Client: Which surface does this nanobody cover on its target, a thiol peroxidase (an atypical 2-Cys peroxiredoxin) from Burkholderiales?

The target is: MTRLTLKGTPVYTEGHLPVVGHEAPKFTLTGKDLVDVGLEQFGMQRKLLNIVPSLEMPTCAASLRRFNDHARQTPGTVVLSISHDLPFATQSRIDAAQLDRVVALSLFRSPHFARAYGVDIVSGPLKGLTARAVLVLDGHNRVLHAQLVREITDEPDYALAAAALTRSC

The starting binder is: EVQLVESGGGLVQPGGSLTLSCAASGSISRDYDVAWYRQAPGKKRELVAGITSGGIQGYMDSVKGRFTISRDNAKNSVYLQMNSLRAEDTAVYYCAAFRGLIWYGPSYWGQGTLVTVSS

Backbone model:
């Protein structure tokens, strides 16, 4: 178990965040129109995985804008926003904000993802949602950057994620 | 559907320069990012540089300051100017196009052009 906080109150997660240099765990999540979407379908693009409890939380929504802007500045990059929100609900938010580098993926029918990525909240009022994490994957789905956000209301380290988008092998 | 054709590869001495071209059969001026990848012998294909549909350029750390990517939307082409070439730049260079509205749809790839940096 990993100890995090929500506004200072202890929150525990199960699993382990993927390790830099290793291949990221495969997944199949649910995209818009309720279509199954596998990690492999993003090809040789670099992938920024923005894992959040819900985009309805304000700091999670703020991160999405920031990551979209980074991806716009880094060709060959896509942002995968991953949460238990339904994808067409989050897609409506993405469309309204014109976040053209973001793909909404839902965990609602993907029971293994949160543990495989070490983000499964098992205690407190957010139990059943994910912690906040940011991963950057290269074109071969190897992990270039991985951050588990220790205080769930904090923003991730945008500079480290951005640096990973341009880092050579 | 977009078809891409690379050209401009060849043999060049260390310290030399070469310009690669990527010509597209369909319009790539909207909704497409274009990136150059390379694959050296015995290595995996890696990202080198890219340019967004809006003209924003990006470079991997290994080529920053030596390579310049540009696009000419009127000619439906993308160029990679490679300066200060090193032996380590020897590879088959590929251009690829990524359609911004179809993130998990097909990427389009050229057939590649060989660049050899040798004395």
């Amino acid at each position: 178990m990993t100890r995090l906080t929500l506004k200072g109150t202890p929150v525990y997660t199960e699993g382990h965040l993927p390790v830099v240099g290793h291949e990221a765990p495969k997944f199949t999540l649910t995209g818009k129109d309720l279509v199954d979407v596998g990690l492999e379908q993003f090809g040789m693009q670099r992938k920024l995985l923005n894992i959040v409890p819900s985009l309805e939380m304000p700091t999670c929504a703020a991160s999405l804008r920031r990551f979209n802007d980074h991806a716009r500045q880094t060709p060959g990059t896509v942002v995968l926003s991953i949460s238990h929100d339904l994808p067409f609900a989050t897609q409506s938010r993405i469309d309204a904000a014109q976040l053209d580098r973001v793909v909404a993926l839902s965990l609602f029918r993907s029971p293994h993802f949160a543990r495989a990525y070490g983000v499964d909240i098992v205690s407190g009022p957010l139990k059943g949602l994910t912690a906040r994490a940011v991963l950057v994957l290269d074109g071969h789905n190897r992990v270039l950057h991985a951050q588990l956000v220790r205080e769930i209301t904090d923003e991730p380290d945008y500079a480290l994620a951005a640096a990973a988008l341009t880092r050579s092998c | 559907e977009v078809q891409l054709v690379e050209s401009g590869g060849g043999l060049v001495q260390p310290g030399g320069s070469l310009t690669l071209s990527c010509a597209a059969s369909g319009s790539i001026s909207r909704d497409y990012d274009v990136a150059w990848y390379r694959q050296a012998p015995g290595k995996k294909r890696e990202l080198v540089a890219g340019i967004t549909s809006g003209g924003i350029q990006g470079y991997m750390d290994s080529v920053k300051g030596r390579f310049t990517i540009s696009r000419d939307n009127a000619k439906n082409s993308v160029y990679l100017q490679m300066n200060s070439l090193r032996a380590e730049d020897t590879a088959v260079y590929y251009c690829a196009a990524f359609r911004g509205l179809i993130w998990y749809g097909p990427s389009y790839w050229g057939q590649g052009t060989l660049v050899t940096v040798s004395s």

Consultant: It covers several loops and the adjoining strands and helices. Its CDR3 loop lies against target Val37, Phe42, Val78 and Val103, CDR2 sits by Pro75, and CDR1 reaches Arg101. The framework meets target Met44, His140 and Thr166. Numbering runs sequentially along each chain, with no antibody scheme. Every structure and outcome here is computed, and none comes from measurement.

Client: The first step changes binder Gly50 to Asp and Gly58 to Ser. What happens?

Consultant: It brings a large predicted loss, so the starting design remains the current lead. Both CDR2 glycines graze target Pro75, and the variant cannot be placed reliably. There may be little room for side chains here, though the two edits aren't separated.

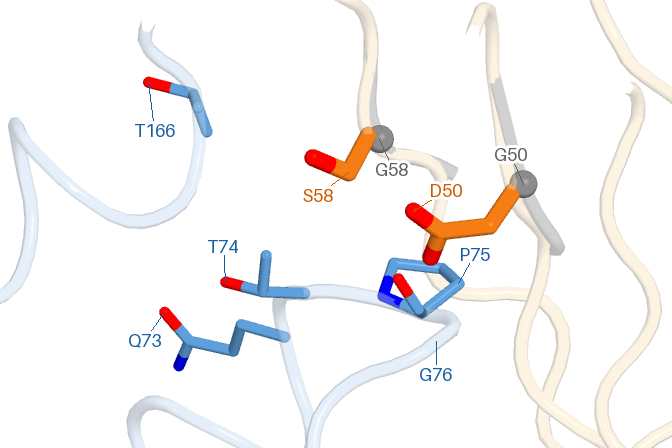
Gly50 to Asp and Gly58 to Ser overlaid on the earlier pose, with old side chains gray, new ones orange and target residues, including Pro75 and Thr166, blue. Throughout, dashed lines are the polar contacts of just the one model drawn; the text goes by what most predictions agree on, which may be fewer bonds.

Client: What about Ile56 to Pro with Trp103 to Tyr?

Consultant: Computed binding is about the same, and the current lead stays. In CDR2, Ile56 rests against target Gln73, whereas proline only skims Arg72 and Pro75. In CDR3, tyrosine keeps tryptophan's contact with target Val78 but loses the other packing and the hydrogen bonds. The contacts don't explain why this costs so little.

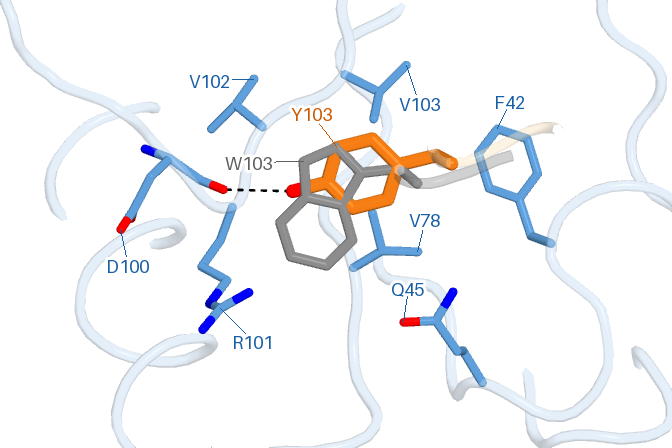
Trp103 to Tyr, with target Gln45, Val78, Asp100, Arg101 and Val103.

Client: And Gly50 to Tyr with Ile51 to Phe?

Consultant: That variant is predicted to bind far worse and is dropped. Both original CDR2 residues lightly touch target Pro75, and no dependable pose emerges with the rings present. Crowding is plausible, from either edit.

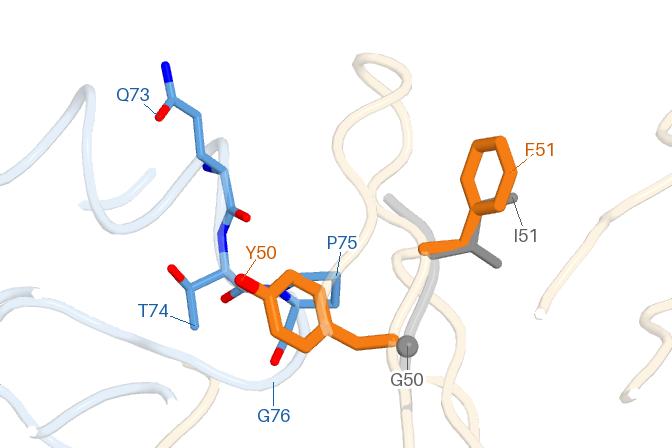
Gly50 to Tyr and Ile51 to Phe overlaid on the earlier pose, near target Pro75 and Gly76.

Client: How does Asp33 to Glu fare?

Consultant: It gives a predicted gain and becomes the current lead. In CDR1, Asp33 forms a salt bridge with target Arg101. Glutamate keeps it, while also packing against target Pro75 and hydrogen bonding to the Gly76 backbone. The extra methylene probably lets the same charge reach that loop.

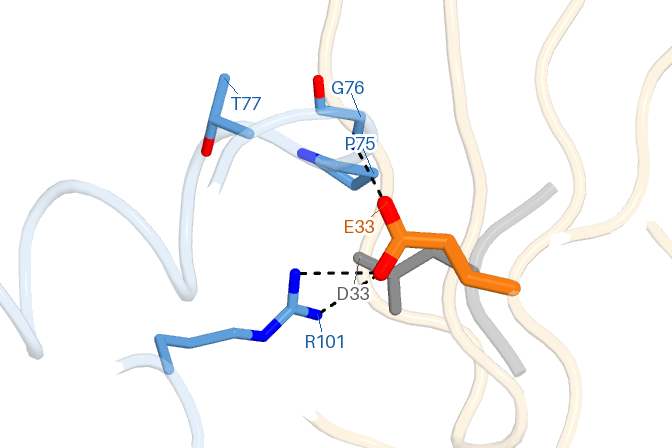
Asp33 to Glu, with target Pro75, Gly76, Thr77 and Arg101.

Client: What does Thr52 to Gln do?

Consultant: Computed binding goes down sharply, so threonine stays. This CDR2 residue sits against target Pro75, and the glutamine variant has no trustworthy placement. A longer, flexible polar side chain may fit poorly where a compact one rests on the proline ring.

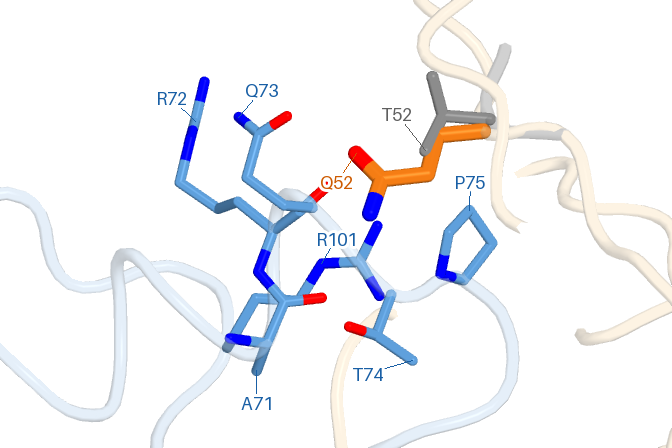
Thr52 to Gln overlaid on the earlier pose, near target Arg72, Pro75 and Arg101.

Client: Suppose Tyr59 goes to Thr and Trp103 to Val?

Consultant: The pair is computed to be highly unfavorable and isn't kept. Tyr59, in CDR2, only brushes target Thr166, but Trp103 lies against target Phe42, Val78 and Val103, and its backbone hydrogen bonds to Gln45. The variant's pose is uncertain. Valine may be too small for that patch, though Thr59 could contribute.

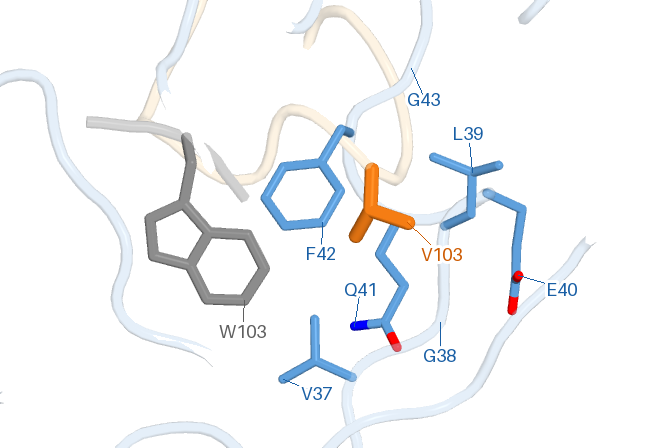
Trp103 to Val overlaid on the earlier pose, near target Val37, Gln41 and Phe42.

Client: What follows from Glu33 to Asp with Ile56 to Gln?

Consultant: A large predicted loss, leaving the current lead in place. The edits remove the glutamate that reaches target Gly76 and the isoleucine resting on Gln73, and no reliable pose remains. Since the starting design docks with Asp33, suspicion for the lost pose falls on the polar Gln56.

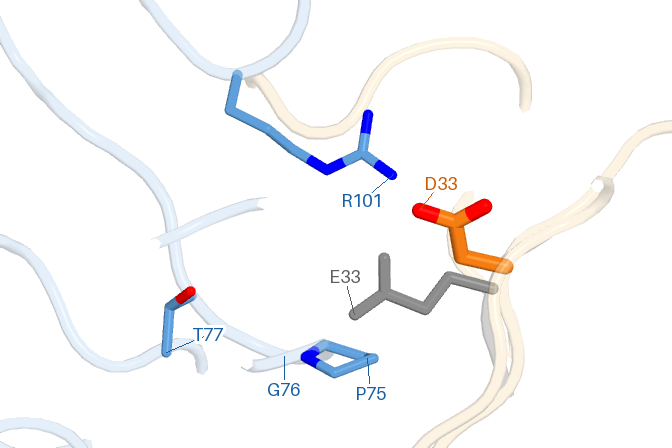
Glu33 to Asp, with target Pro75, Gly76 and Arg101.

Client: How about binder Thr52 to Ile and Leu101 to Phe?

Consultant: The modelled interaction gets much weaker, and neither is retained. Thr52 contacts target Pro75, while Leu101 in CDR3 grazes target Asp100 and Arg101. The variant's contacts can't be read with confidence, and added bulk at either position could be responsible.

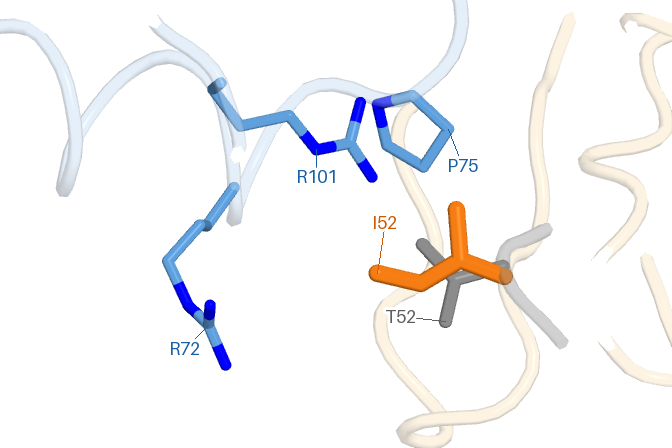
Thr52 to Ile overlaid on the earlier pose, near target Arg72, Pro75 and Arg101.

Client: And binder Ile102 to Val?

Consultant: Computed binding goes up, so Val102 joins Glu33 in the current lead. This CDR3 isoleucine only skims target Val78 and the stretch from Asp100 to Val103, and valine makes no persistent contact. A smaller side chain might help the loop settle, but the contacts don't explain the gain.

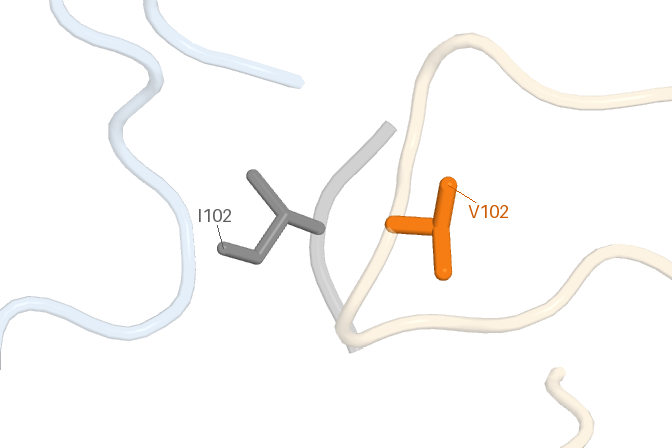
Ile102 to Val, with the old binder overlaid on the new pose and no target residue close enough to draw.

Client: What happens with Glu33 to Asp and Tyr104 to Gly?

Consultant: This design is predicted to bind much worse and is set aside. Asp33 keeps only the salt bridge to target Arg101, and glycine gives up the CDR3 tyrosine's packing against target Val37, Gln41, Phe42 and Val103. Binder Trp103 also loses target Gln45 and Val78. Binder Leu101 gains contact with target Asp100 and Arg101, apparently without compensating.

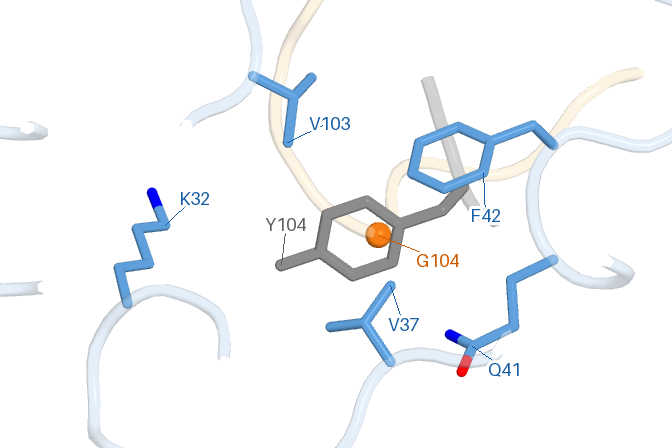
Tyr104 to Gly, with target Val37, Gln41, Phe42 and Val103.

Client: What of binder Gly100 to Ile with Val102 to Ser?

Consultant: Together they are computed to be favorable, and both enter the current lead. Gly100 brushes target Asp100, but neither new CDR3 residue holds a lasting contact, and binder Trp103 loses its packing against target Gln45. The contacts offer no explanation. Isoleucine might restrict the loop, or serine might suit an exposed position, but neither can be credited alone.

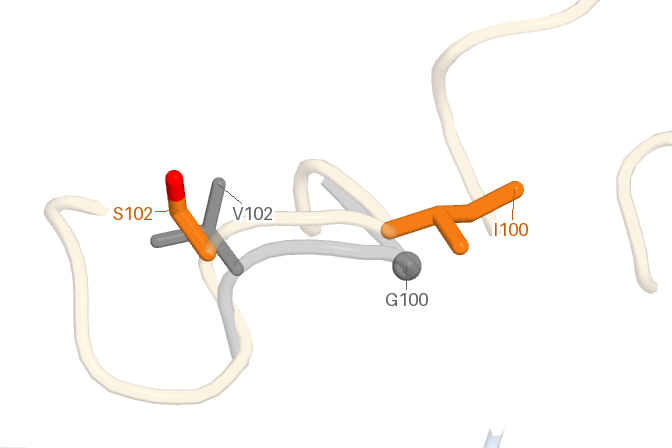
Gly100 to Ile and Val102 to Ser, with no target residue close enough to draw.

Client: How do Tyr104 to Gly and Pro106 to Leu do together?

Consultant: They give a predicted loss and aren't adopted. Tyrosine's packing shrinks to a faint touch on target Gln41, and position 106, also in CDR3, has no stable contact before or after. Binder Trp103 shifts to target Lys32 and Val37, losing Val78 and its hydrogen bonds to Gln45 and Asp100.

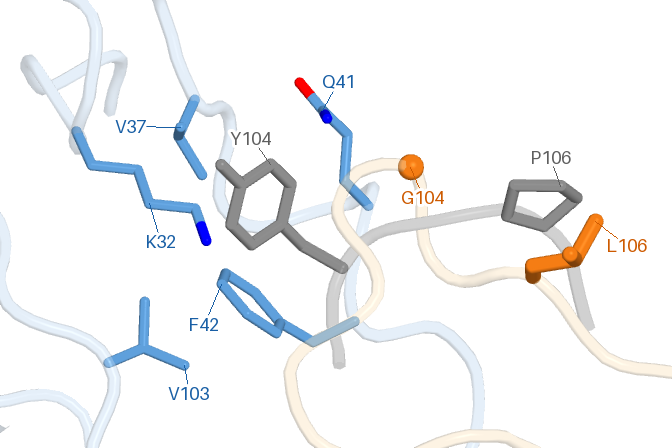
Tyr104 to Gly and Pro106 to Leu, with target Lys32, Val37, Gln41 and Phe42.

Client: And Tyr104 to Gly by itself?

Consultant: Computed binding goes down steeply, so tyrosine stays. Glycine holds no contact, binder Trp103 trades target Gln45 and Val78 for Val37 and Phe42, and framework Leu47 leaves target Gly76. This step suggests that the tyrosine both covers its own patch and keeps its neighbor seated.

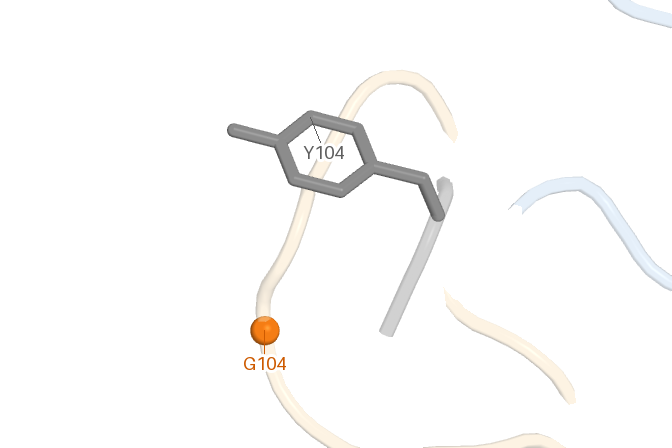
Tyr104 to Gly, with the old binder overlaid on the new pose and no target residue close enough to draw.

Client: What does Tyr104 to Gln give?

Consultant: The modelled interaction gets weaker, and the current lead is unchanged. Glutamine merely grazes target Gln41. Binder Trp103 again moves to target Val37, giving up Val78 and its bonds to Gln45 and Asp100. A flexible amide seems a poor substitute for a broad ring on this largely nonpolar patch.

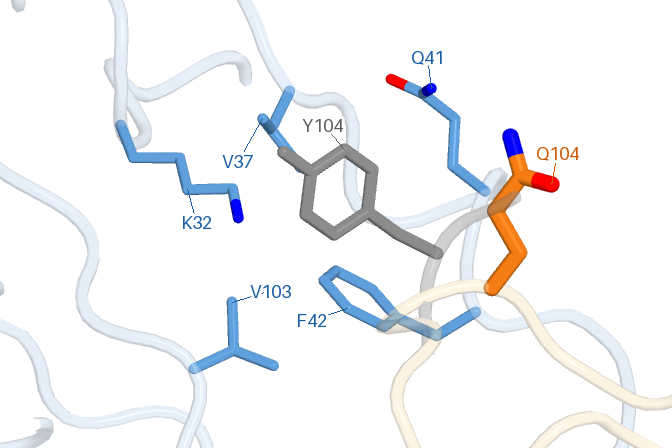
Tyr104 to Gln, with target Val37, Gln41, Phe42 and Val103.

Client: How does Trp103 to Thr turn out?

Consultant: It is a large predicted loss, so tryptophan is retained. Threonine still meets target Val78 and Val103, but the packing against Arg101 goes, as do the hydrogen bonds to Gln45 and the Asp100 backbone. Since tyrosine is tolerated in an earlier pair, a large aromatic side chain may be what matters.

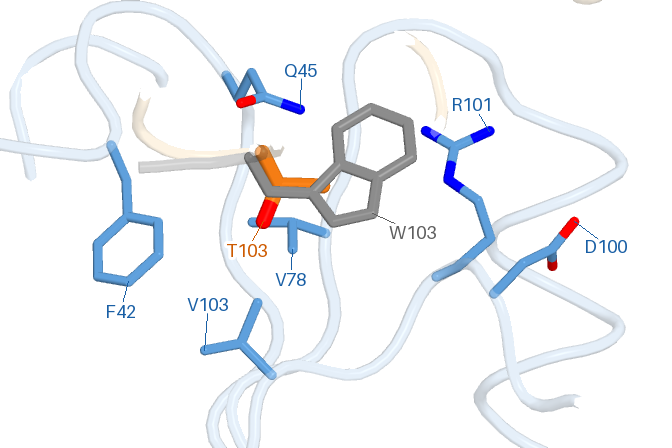
Trp103 to Thr, with target Gln45, Val78, Asp100, Arg101 and Val103.

Client: What about Tyr59 to Trp with Tyr104 to Arg?

Consultant: The variant is predicted to bind far worse and is discarded. Position 59 still just brushes target Thr166. Arginine replaces tyrosine's packing with glancing contacts to target Lys32, Val35 and Gln41. Binder Trp103 loses target Gln45 and Val78, and binder Leu47 loses Gly76. A positive charge may suit this nonpolar patch beside a lysine poorly, though the edits aren't separated.

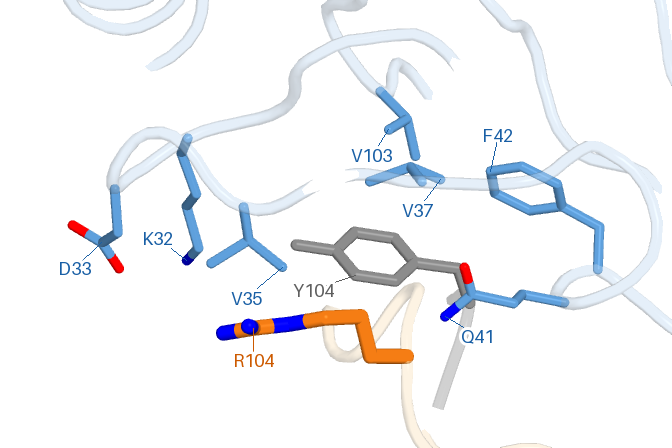
Tyr104 to Arg, with target Lys32, Val35, Val37, Gln41 and Phe42.

Client: And Thr52 to Trp?

Consultant: That is computed to be strongly unfavorable, so Thr52 remains against target Pro75. As with glutamine, the variant has no reliable pose. The indole is probably too large for the space.

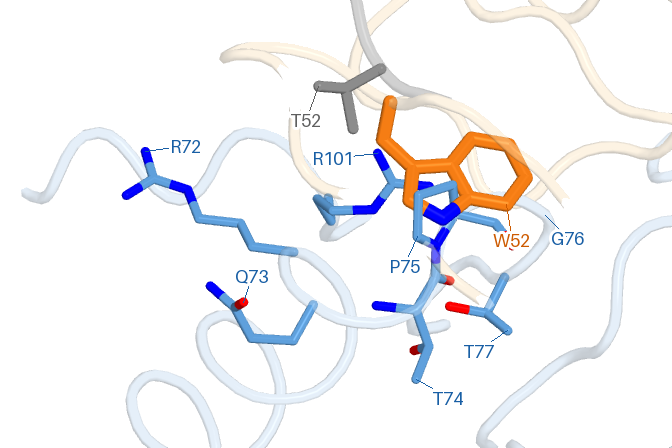
Thr52 to Trp overlaid on the earlier pose, near target Arg72, Pro75 and Arg101.

Client: What does Gln57 to Ser change?

Consultant: Predicted binding is essentially unchanged, and the current lead keeps glutamine. Either residue at this CDR2 position only skims target Gln73 and Pro75, suggesting that the side chain contributes little.

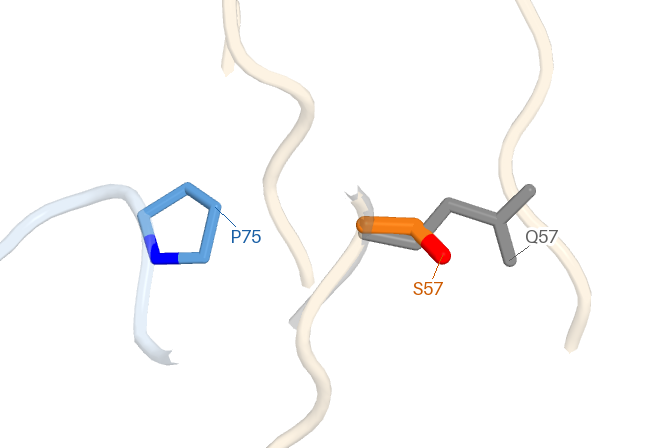
Gln57 to Ser, with target Pro75.

Client: Which design is best overall?

Consultant: The one carrying Asp33 to Glu, Gly100 to Ile and Ile102 to Ser, the last by way of valine. It is predicted to bind far better than the start, and its interface is modelled with confidence.

Its sequence is: EVQLVESGGGLVQPGGSLTLSCAASGSISRDYEVAWYRQAPGKKRELVAGITSGGIQGYMDSVKGRFTISRDNAKNSVYLQMNSLRAEDTAVYYCAAFRILSWYGPSYWGQGTLVTVSS

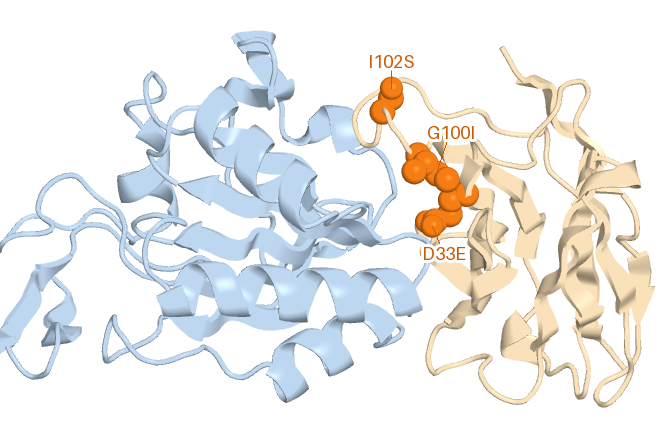
The whole final complex, with the target pale blue, the binder pale orange and side chains that differ from the start as orange spheres.

Client: So what does this target want from a binder?

Consultant: The predictions favor two large aromatics in CDR3. Tyr104 covers target Val37, Gln41, Phe42 and Val103, and appears to hold binder Trp103 against target Gln45, Val78 and Arg101. At binder position 33 they favor glutamate, long enough to pair with target Arg101 while reaching Pro75 and Gly76. In CDR2, compact Thr52 and nonpolar Ile56 rest on target Pro75 and Gln73. Binder Ile100 and Ser102 are favored as a pair, perhaps through loop shape.

The framework supplies the rest, although no step tests it. Tyr37, Arg45 and Trp109 surround target Met44, while binder Met60, Asp61 and Ser62 engage target Thr166 and Ser168.

The predictions argue against small or nonaromatic residues at binder positions 103 and 104, and against longer or bulkier ones at 52. On the weaker evidence of paired edits, they also discourage glutamine at 56 and replacing Gly50, where the binder lies close to target Pro75.